Fitting a minibinder to an aromatic site edged with acids

A site that mixes aromatic rings with carboxylates poses a chemical problem: a binder must cover the nonpolar surface without stripping water from charges that it cannot pair. The target here, an Activator of Hsp90 ATPase homologue 1/2-like C-terminal domain-containing protein from Bacillales, presented such a site to a helical minibinder of 79 residues. All structures were computed, and every statement about binding is a prediction drawn from a modelled interface, not a measurement.

Target sequence: MNQYGTLHETNGNYALRFERFFSLNPEDVFDVITNSDYFTQWYPFATGEMDLRLGGEINFDDGEGTTYNAIITEMEKPYLFSFREVDDLINISLLEEDEGCRMIFTHTFNDDSWAVPTAAGWHRCLDVLGQIVNGNPVKWDDNAAKLREIYSEAFQMEN

Starting binder: SELMEALSEEDRALVEMLLEIVERFLRKAKDKRRMYARLSSRVAMIAKGNEKLLKAFKEESKKIIERVLKEAAEEGGEN

Computed backbone of the complex, before any changes:
């Protein structure tokens, strides 16, 4: 399965979609994704304060004195975890597959001007999540510019 | 700025594009501080492992939000 995200458009809205496969079952993958200590390592600006329930908040801090919360819109362990950041929706769904887990990560937004750098960024974040799921040390590769080139070509957009 | 000048050509171009988009979103947003925090979170995602890019963006975008907030207060303060 291709680890590169894809861009979709419907009625003026856009979605970046990634599929990733993990060797752990959905229960274990869900626990890693929602673990506050791990969440801060792969999801930008997360503080680790998370109220894991429908309508609960996930806290973010930009390091410059501004805090921000997302609101959980789906929480059905171990299969669904979704939250809304202002107008954007992050959906994570997990499926049992072959003794492991397939994750579908979707980011829905209404302005495609960020699509290329956003895809490159999520690609790198999800690679780190995969490292955490596998019990490996976190390492951010020096590949952001190359990924932006790849996604620019794939989406037929200027980098 | 010195931070912008220290970036590679590719990274500087990306920051300049991101700053233009940030300003556009901030001018439209009702809650400009919340929008700024959200946009900054996205840039942090893009800039993971590239501290120079993140620092340059933070320095320039802070000037933008301060200017936008000042202009919004001046416009809202008229009769």
């Amino acid at each position: 399965m291709n680890q590169y995200g894809t861009l979709h458009e419907t009625n003026g809205n856009y979605a970046l979609r990634f599929e990733r496969f993990f060797s752990l079952n959905p229960e274990d993958v869900f626990d890693v994704i929602t673990n506050s200590d791990y969440f801060t390592q792969w999801y930008p600006f997360a503080t680790g304060e998370m109220d894991l329930r429908l309508g609960g908040e996930i806290n973010f801090d930009d390091g410059e004195g501004t805090t921000y919360n997302a609101i959980i819109t789906e929480m059905e362990k171990p299969y669904l975890f979704s939250f809304r950041e202002v107008d954007d929706l992050i959906n994570i769904s997990l499926l049992e597959e072959d003794e492991g887990c397939r994750m579908i990560f979707t980011h829905t937004f209404n302005d495609d001007s960020w699509a290329v750098p956003t895809a490159a960024g999520w690609h790198r974040c999800l690679d780190v999540l995969g490292q955490i799921v596998n019990g490996n040390p976190v390492k951010w590769d020096d590949n952001a510019a190359k990924l932006r080139e790849i996604y620019s070509e794939a989406f037929q957009m200027e980098n | 700025s010195e931070l912008m000048e220290a970036l590679s050509e590719e990274d500087r171009a990306l920051v300049e594009m991101l700053l233009e988009i940030v300003e556009r979103f901030l001018r439209k947003a009702k809650d400009k501080r919340r929008m700024y925090a959200r946009l900054s979170s996205r840039v942090a995602m893009i800039a993971k492992g590239n501290e120079k890019l993140l620092k340059a963006f933070k320095e320039e975008s802070k000037k933008i939000i301060e200017r936008v907030l000042k202009e919004a207060a001046e416009e809202g303060g008229e009769n």

Each mutant was compared with the parent sequence, meaning the best design at that point. Swaps always refer to the binder.

With R24K+F25V, predicted binding came out weaker than for the parent sequence. On the binder's second helix, Arg24 had formed a salt bridge with target Asp111 and a hydrogen bond to target Ser113, while Phe25 lay against the same aspartate. Neither replacement kept a steady contact, probably because lysine lacks arginine's broad array of hydrogen bond donors and valine has little reach.

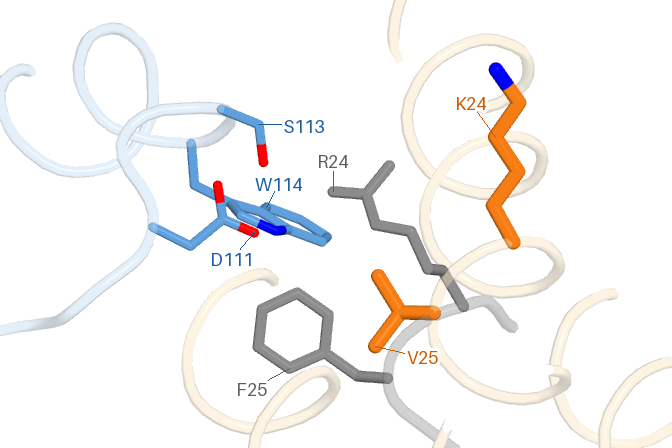
R24K+F25V beside target Asp111, Ser113 and Trp114, with old side chains gray, new ones orange and target residues blue. In every panel, a dashed line is a polar contact in that particular model; some don't hold up in repeat predictions, and the text doesn't count them.

For R42K+K48L, the computed direction of binding was downward. In the binder's third helix, Lys42 still leaned on target Trp114 but lost arginine's salt bridge to target Asp88. In the following loop, Leu48 kept target Trp140 and added Pro44 and Cys125, but gave up the backbone hydrogen bond to target Arg124. The binder also shifted, and the extra nonpolar contact apparently did not repay the polar losses.

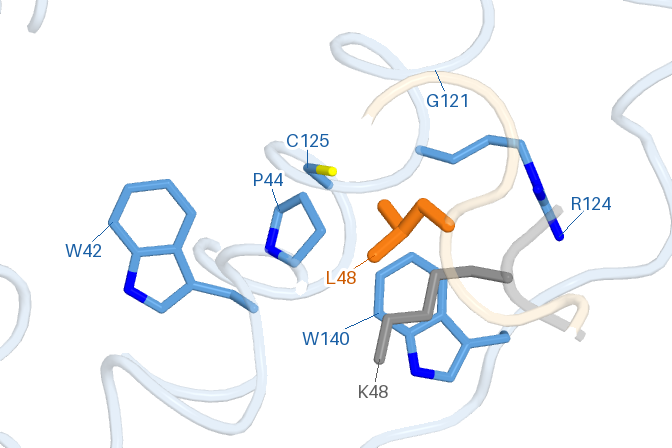
K48L among target Pro44, Arg124, Cys125 and Trp140.

R34Q+G49Q worsened the predicted affinity. Binder position 34, on the third helix, let go of target Val86, while the new loop glutamine reached target Thr118 and Gly121. The binder moved, gaining some contacts but breaking the salt bridge from its Arg38 to target Asp88. Making room for a side chain where glycine had none may have driven the movement.

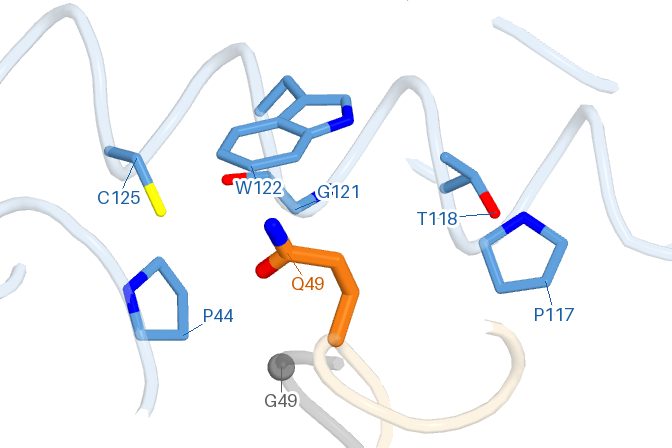
G49Q near target Thr118 and Gly121, with the old binder laid onto the new pose.

The outcome of E10F+L18E was a large predicted loss of binding. No reliable placement emerged for this mutant, so only the old second-helix contacts offered clues. Binder Glu10 had sat near the like charge of target Glu149, and binder Leu18 had covered target Trp114. Putting a carboxylate against that ring plausibly cost more than any relief from repulsion was worth.

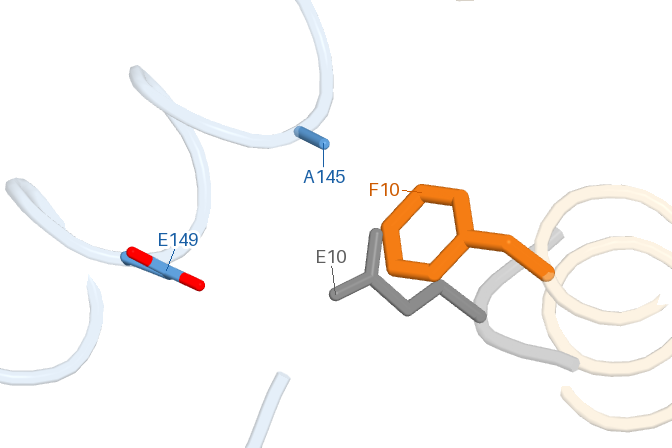
E10F with target Ala145 and Glu149.

With E10W+R34K, modelled binding fell below that of the parent sequence. Binder Trp10 lay against target Arg148, and binder Lys34 preserved the contact with target Val86, although the binder's Leu14 slipped off target Pro117. These modest changes did not clearly explain the decline.

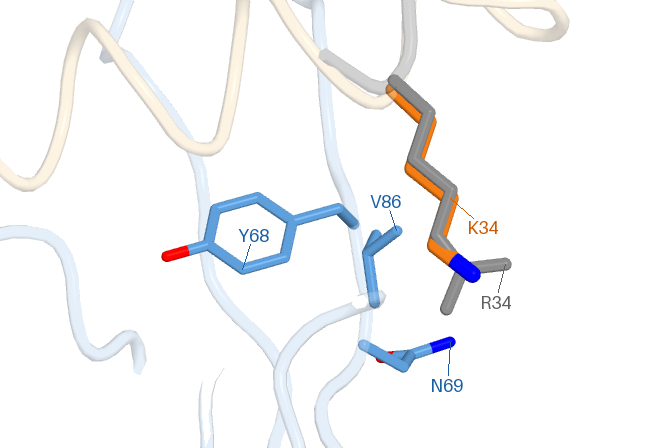
R34K beside target Tyr68, Asn69 and Val86.

R24A+K62L sent predicted binding sharply downward. The mutant could not be positioned with confidence. Both swaps removed a cation that had paired with an acid: binder Arg24 with target Asp111, and binder Lys62, on the fourth helix, with target Glu64. These pairs may have helped to orient the binder, though their separate contributions remained unknown.

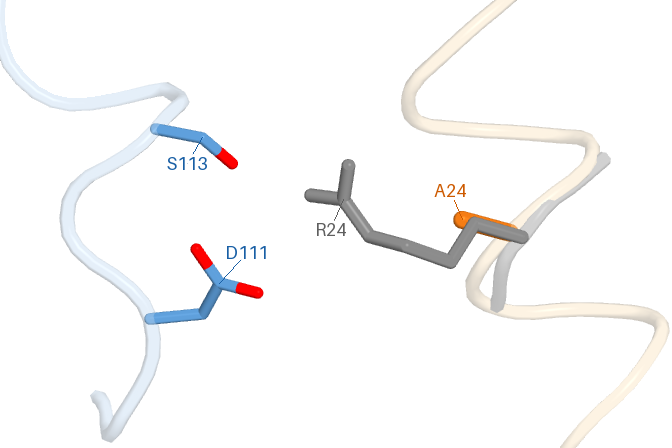
R24A near target Asp111 and Ser113, with the mutant laid onto the earlier design's pose.

S41M+I46M greatly worsened the computed affinity. On the binder's third helix, Met41 added target Tyr68 to serine's contact with Phe45, and Met46 retained isoleucine's target partners, Trp114 and Pro117. However, binder Met45 lost target Thr118, and binder Leu14 lost Pro117. The longer side chains may have crowded a closely fitted face, but the contacts hardly accounted for so large a drop.

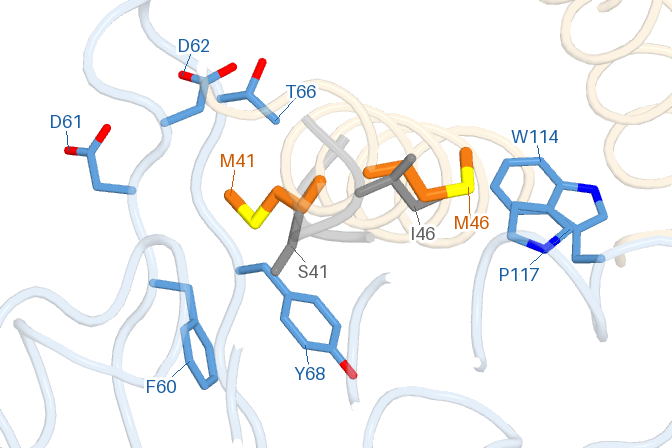
S41M+I46M with target Asp62, Thr66, Tyr68, Trp114 and Pro117.

The predicted outcome of F25L+G49N was a loss of binding. Binder Leu25 only grazed target Asp111, where phenylalanine had rested firmly. Binder Asn49 settled against target Trp140 and binder Met17 reached target Asn159, while the binder's Leu14 again left Pro117. A looser fit beside Asp111 possibly outweighed the additions, or the loop may have needed glycine's flexibility.

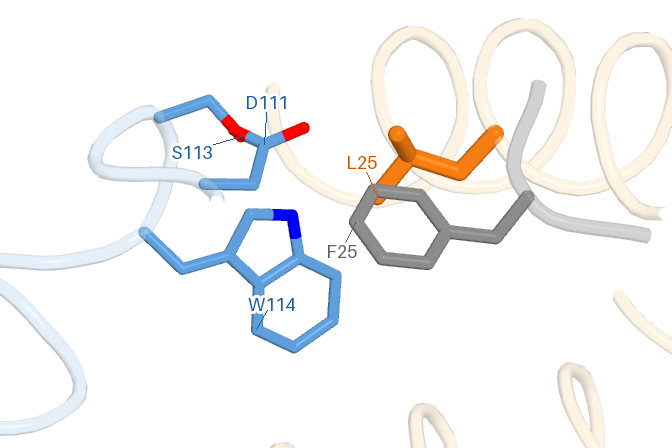
F25L beside target Asp111, Ser113 and Trp114.

With V22K+K48R, binding was predicted to be weaker than for the parent sequence. Binder Arg48 reproduced lysine's backbone hydrogen bond to target Arg124 and its contact with target Trp140. On the binder's second helix, Val22 had made no steady contact, and Lys22 merely brushed target Trp114. Packing against target Pro117 and Thr118 diminished, perhaps because a charge at a formerly nonpolar position unsettled the helices.

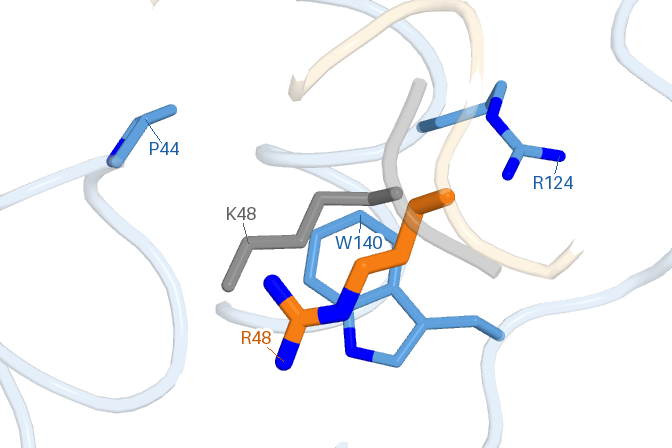
K48R with target Pro44, Arg124 and Trp140.

For Y36F+G49S, computed binding moved downward. Neither aromatic residue at binder position 36, in the third helix, steadily engaged the target, and binder Ser49 skimmed target Arg124 and Trp140 just as glycine had. Only the contact between binder Leu14 and target Pro117 disappeared, leaving the result largely unexplained.

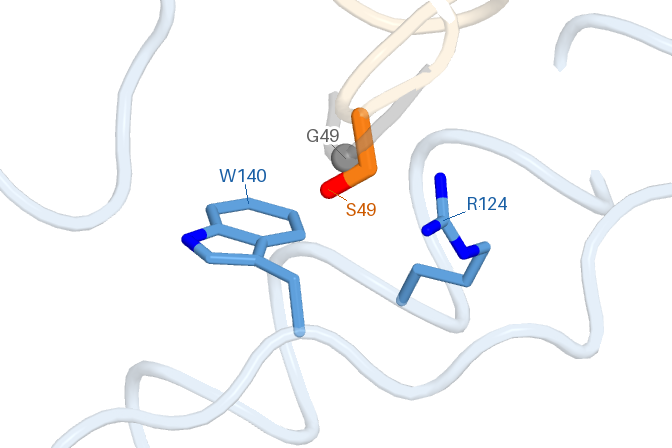
G49S near target Arg124 and Trp140.

R38K+K48R greatly improved the predicted affinity, and both swaps entered the parent sequence. Binder Arg38 had paired with target Asp88 and donated a hydrogen bond to the backbone of target Glu85. Lys38 gave up that hydrogen bond but bridged both Asp87 and Asp88 of the target, while lying along Tyr68, Glu85 and Val86. Its compact charge on a flexible stem seemed to suit this acidic patch. Binder Arg48 kept the existing loop contacts and had already appeared in a losing mutant, so Lys38 was the likelier cause, although it was never tested alone. Binder Leu14 lost target Pro117 here too, suggesting that this contact was dispensable.

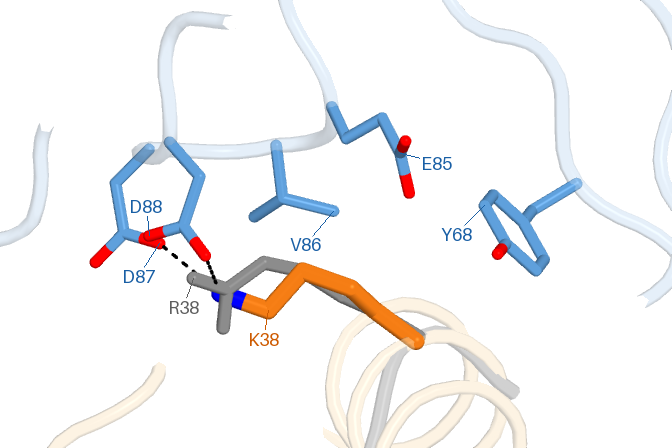
R38K among target Tyr68, Glu85, Val86, Asp87 and Asp88.

The outcome of R33S+M45L was a large loss of modelled binding. On the binder's third helix, Arg33 had only brushed target Thr66, and serine made no steady contact. Binder Met45, by contrast, had nestled among target Pro44, Thr118, Gly121, Trp122 and Cys125. Leucine missed Cys125, suggesting that this pocket favored a long, unbranched chain. Elsewhere, binder Lys38 lost its packing against target Asp88, and binder Lys58 moved its salt bridge from target Glu64 to Asp62.

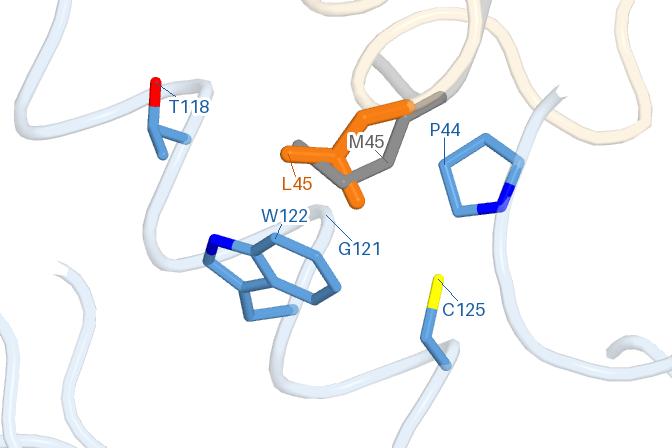
M45L among target Pro44, Thr118, Gly121, Trp122 and Cys125.

With F25Q+A44H, predicted binding came out stronger, and both swaps were carried forward. Binder Gln25 formed a hydrogen bond to target Asp111, which phenylalanine had simply rested against. An amide can donate to a carboxylate, as the valine and leucine tried earlier could not. On the binder's third helix, His44 kept alanine's contact with target Phe45, and Ile46 gained target Thr118.

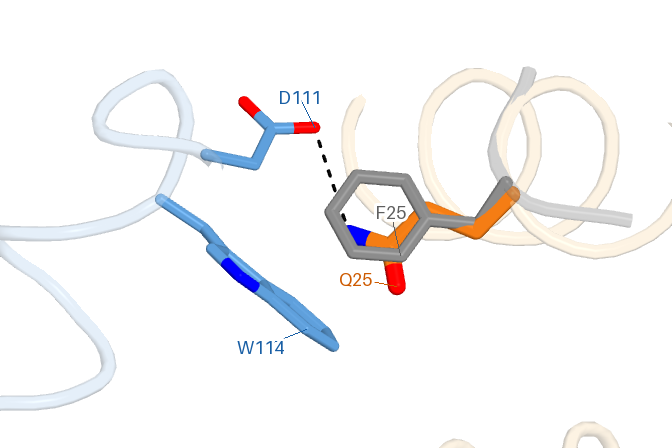
F25Q beside target Asp111 and Trp114.

A37G+H44A moved predicted binding in no clear direction, so the parent sequence stayed unchanged. Binder Gly37 loosened the contact that alanine had made from the third helix to target Tyr68, while binder Ala44 still met target Phe45 and binder Arg42 gained target His107. That histidine could be removed at no evident cost pointed to Gln25 as the source of the preceding gain, though the second swap clouded the inference.

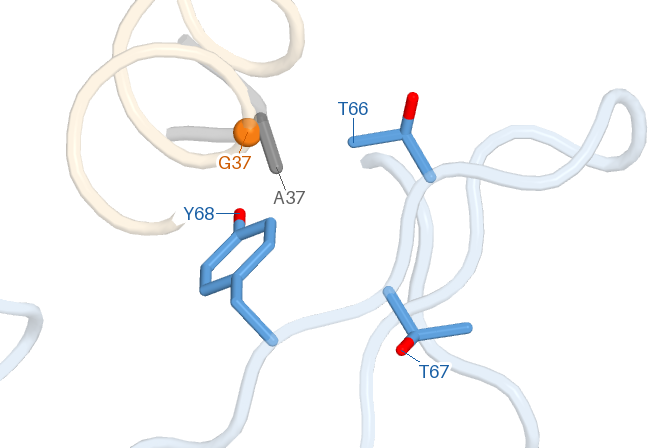
A37G near target Thr66, Thr67 and Tyr68.

S40G+V43L markedly worsened the expected affinity. Both third-helix positions were marginal: residue 40 grazed target Phe45 before and after, and Leu43 lost valine's faint touch on target Trp114. Farther away, binder Glu10 lost a salt bridge it had by then acquired with target Arg148, and binder Met17 and Met35 left target Pro117 and Val86, respectively. A more flexible helix or altered internal packing may have spread the disturbance.

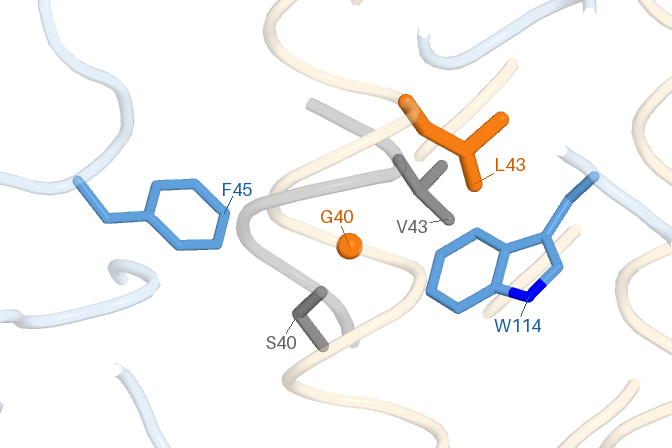
S40G+V43L with target Phe45 and Trp114.

The computed outcome of L14T+S41A was a large loss of binding. On the binder's second helix, Thr14 formed a hydrogen bond to target Arg148, which leucine had scarcely reached, and binder Ala41 stayed on target Phe45. Despite new contacts with target Trp114 and Arg124, binder Glu10 lost its salt bridge, and binder Met17 and Ile21 left target Pro117 and Ser113, respectively. The new hydrogen bond may have displaced a more useful ion pair.

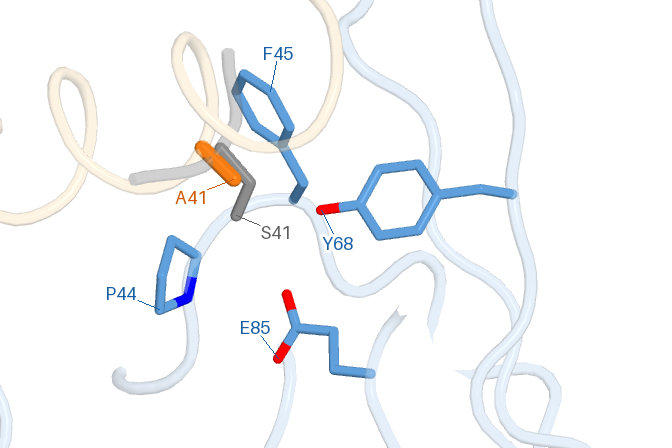
S41A among target Pro44, Phe45, Tyr68 and Glu85.

With K38R+R48A, modelled binding came out weaker than for the parent sequence. Binder Arg38 paired with target Asp88 but not Asp87. Nearby, the binder lost Arg42's salt bridge to target Glu85, Arg34's hydrogen bond to the backbone of target Asn69, and Met35's contact with target Val86. Because binder Ala48 kept both loop interactions, the result supported a preference for lysine at position 38.

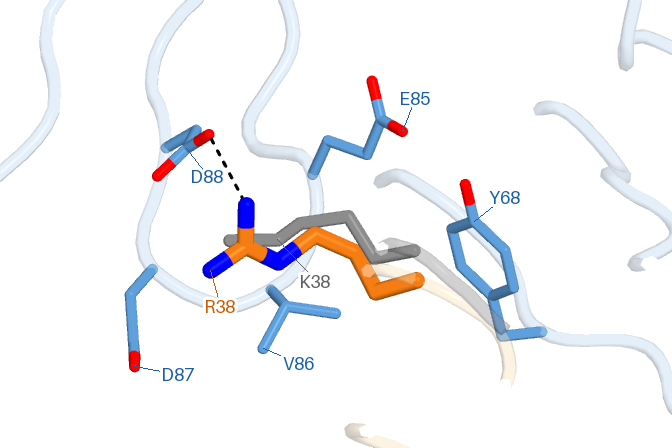
K38R among target Tyr68, Glu85, Val86, Asp87 and Asp88.

For L14H+S40T, the predicted direction was steeply downward. Binder His14 lay against target Arg148 and hydrogen bonded to it, while binder Thr40, like serine, hardly met target Phe45. Packing on target Trp114 increased, but the binder's Glu10, Met17 and Met35 lost their partners. Competition for Arg148 was again plausible, although the same losses had occurred in S40G+V43L with binder Leu14 intact.

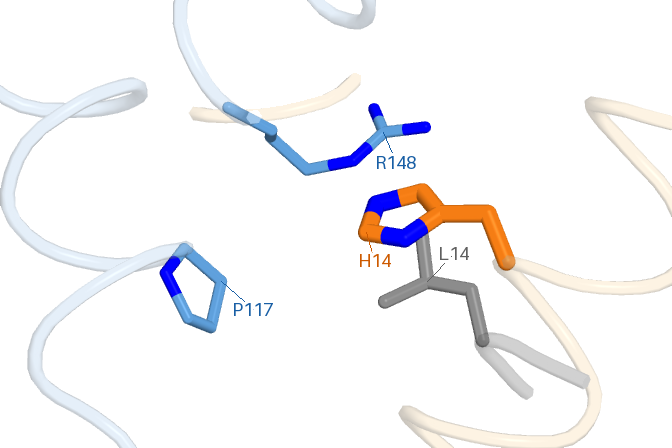
L14H beside target Pro117 and Arg148.

K38M+R48P severely worsened the predicted affinity. Binder Met38 kept target Tyr68 and Val86 but had no charge to offer the aspartates. Binder Pro48 left target Arg124 and Trp140 for Ala144, probably because its ring constrained the loop. New contacts with target Asp87, His107 and Arg148 evidently did not compensate, and the binder also lost Glu10's salt bridge and Ile46's contact with target Thr118.

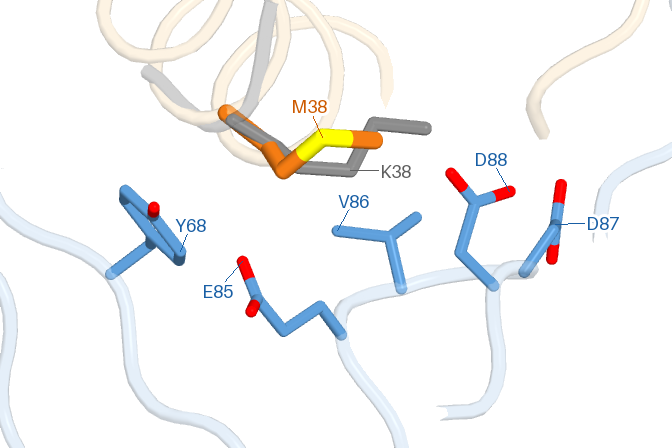
K38M among target Tyr68, Glu85, Val86, Asp87 and Asp88.

The best design therefore carried F25Q+R38K+A44H+K48R. It was predicted to bind far better than the starting binder, through a confidently modelled interface.

Final binder: SELMEALSEEDRALVEMLLEIVERQLRKAKDKRRMYAKLSSRVHMIARGNEKLLKAFKEESKKIIERVLKEAAEEGGEN

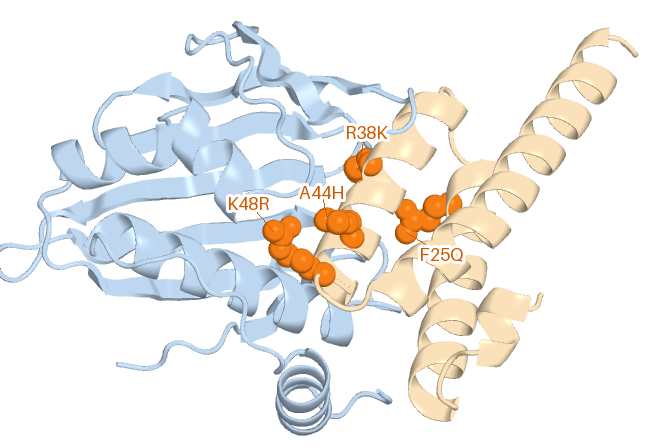
The whole final complex, with the target pale blue, the binder pale orange and the side chains changed by F25Q+R38K+A44H+K48R as orange spheres.

Taken together, the predictions favored cations and hydrogen bond donors opposite the target's acids: binder Lys38 and Arg42 at target Glu85, Asp87 and Asp88, binder Arg24 and Gln25 at target Asp111, and binder Lys62 at target Glu64. Binder Glu10 supplied the reverse pairing with target Arg148. The nonpolar surface was best served by binder Met45 reaching to target Cys125, and by binder Met17, Leu18, Ile21, Leu39 and Ile46 covering target Trp114 and Pro117. Binder position 44 accepted alanine or histidine, and position 48 kept its backbone bond to target Arg124 with lysine, arginine or alanine.

Since swaps came in pairs, the cautions remained inferences. The predictions disfavored removing the binder's paired cations, placing charge at positions 18 or 22, branching the side chain at 45, putting leucine or proline at 48, and replacing Gly49. They also disfavored the changes tried at binder positions 14, 40, 41, 43 and 46, even when those changes added contacts.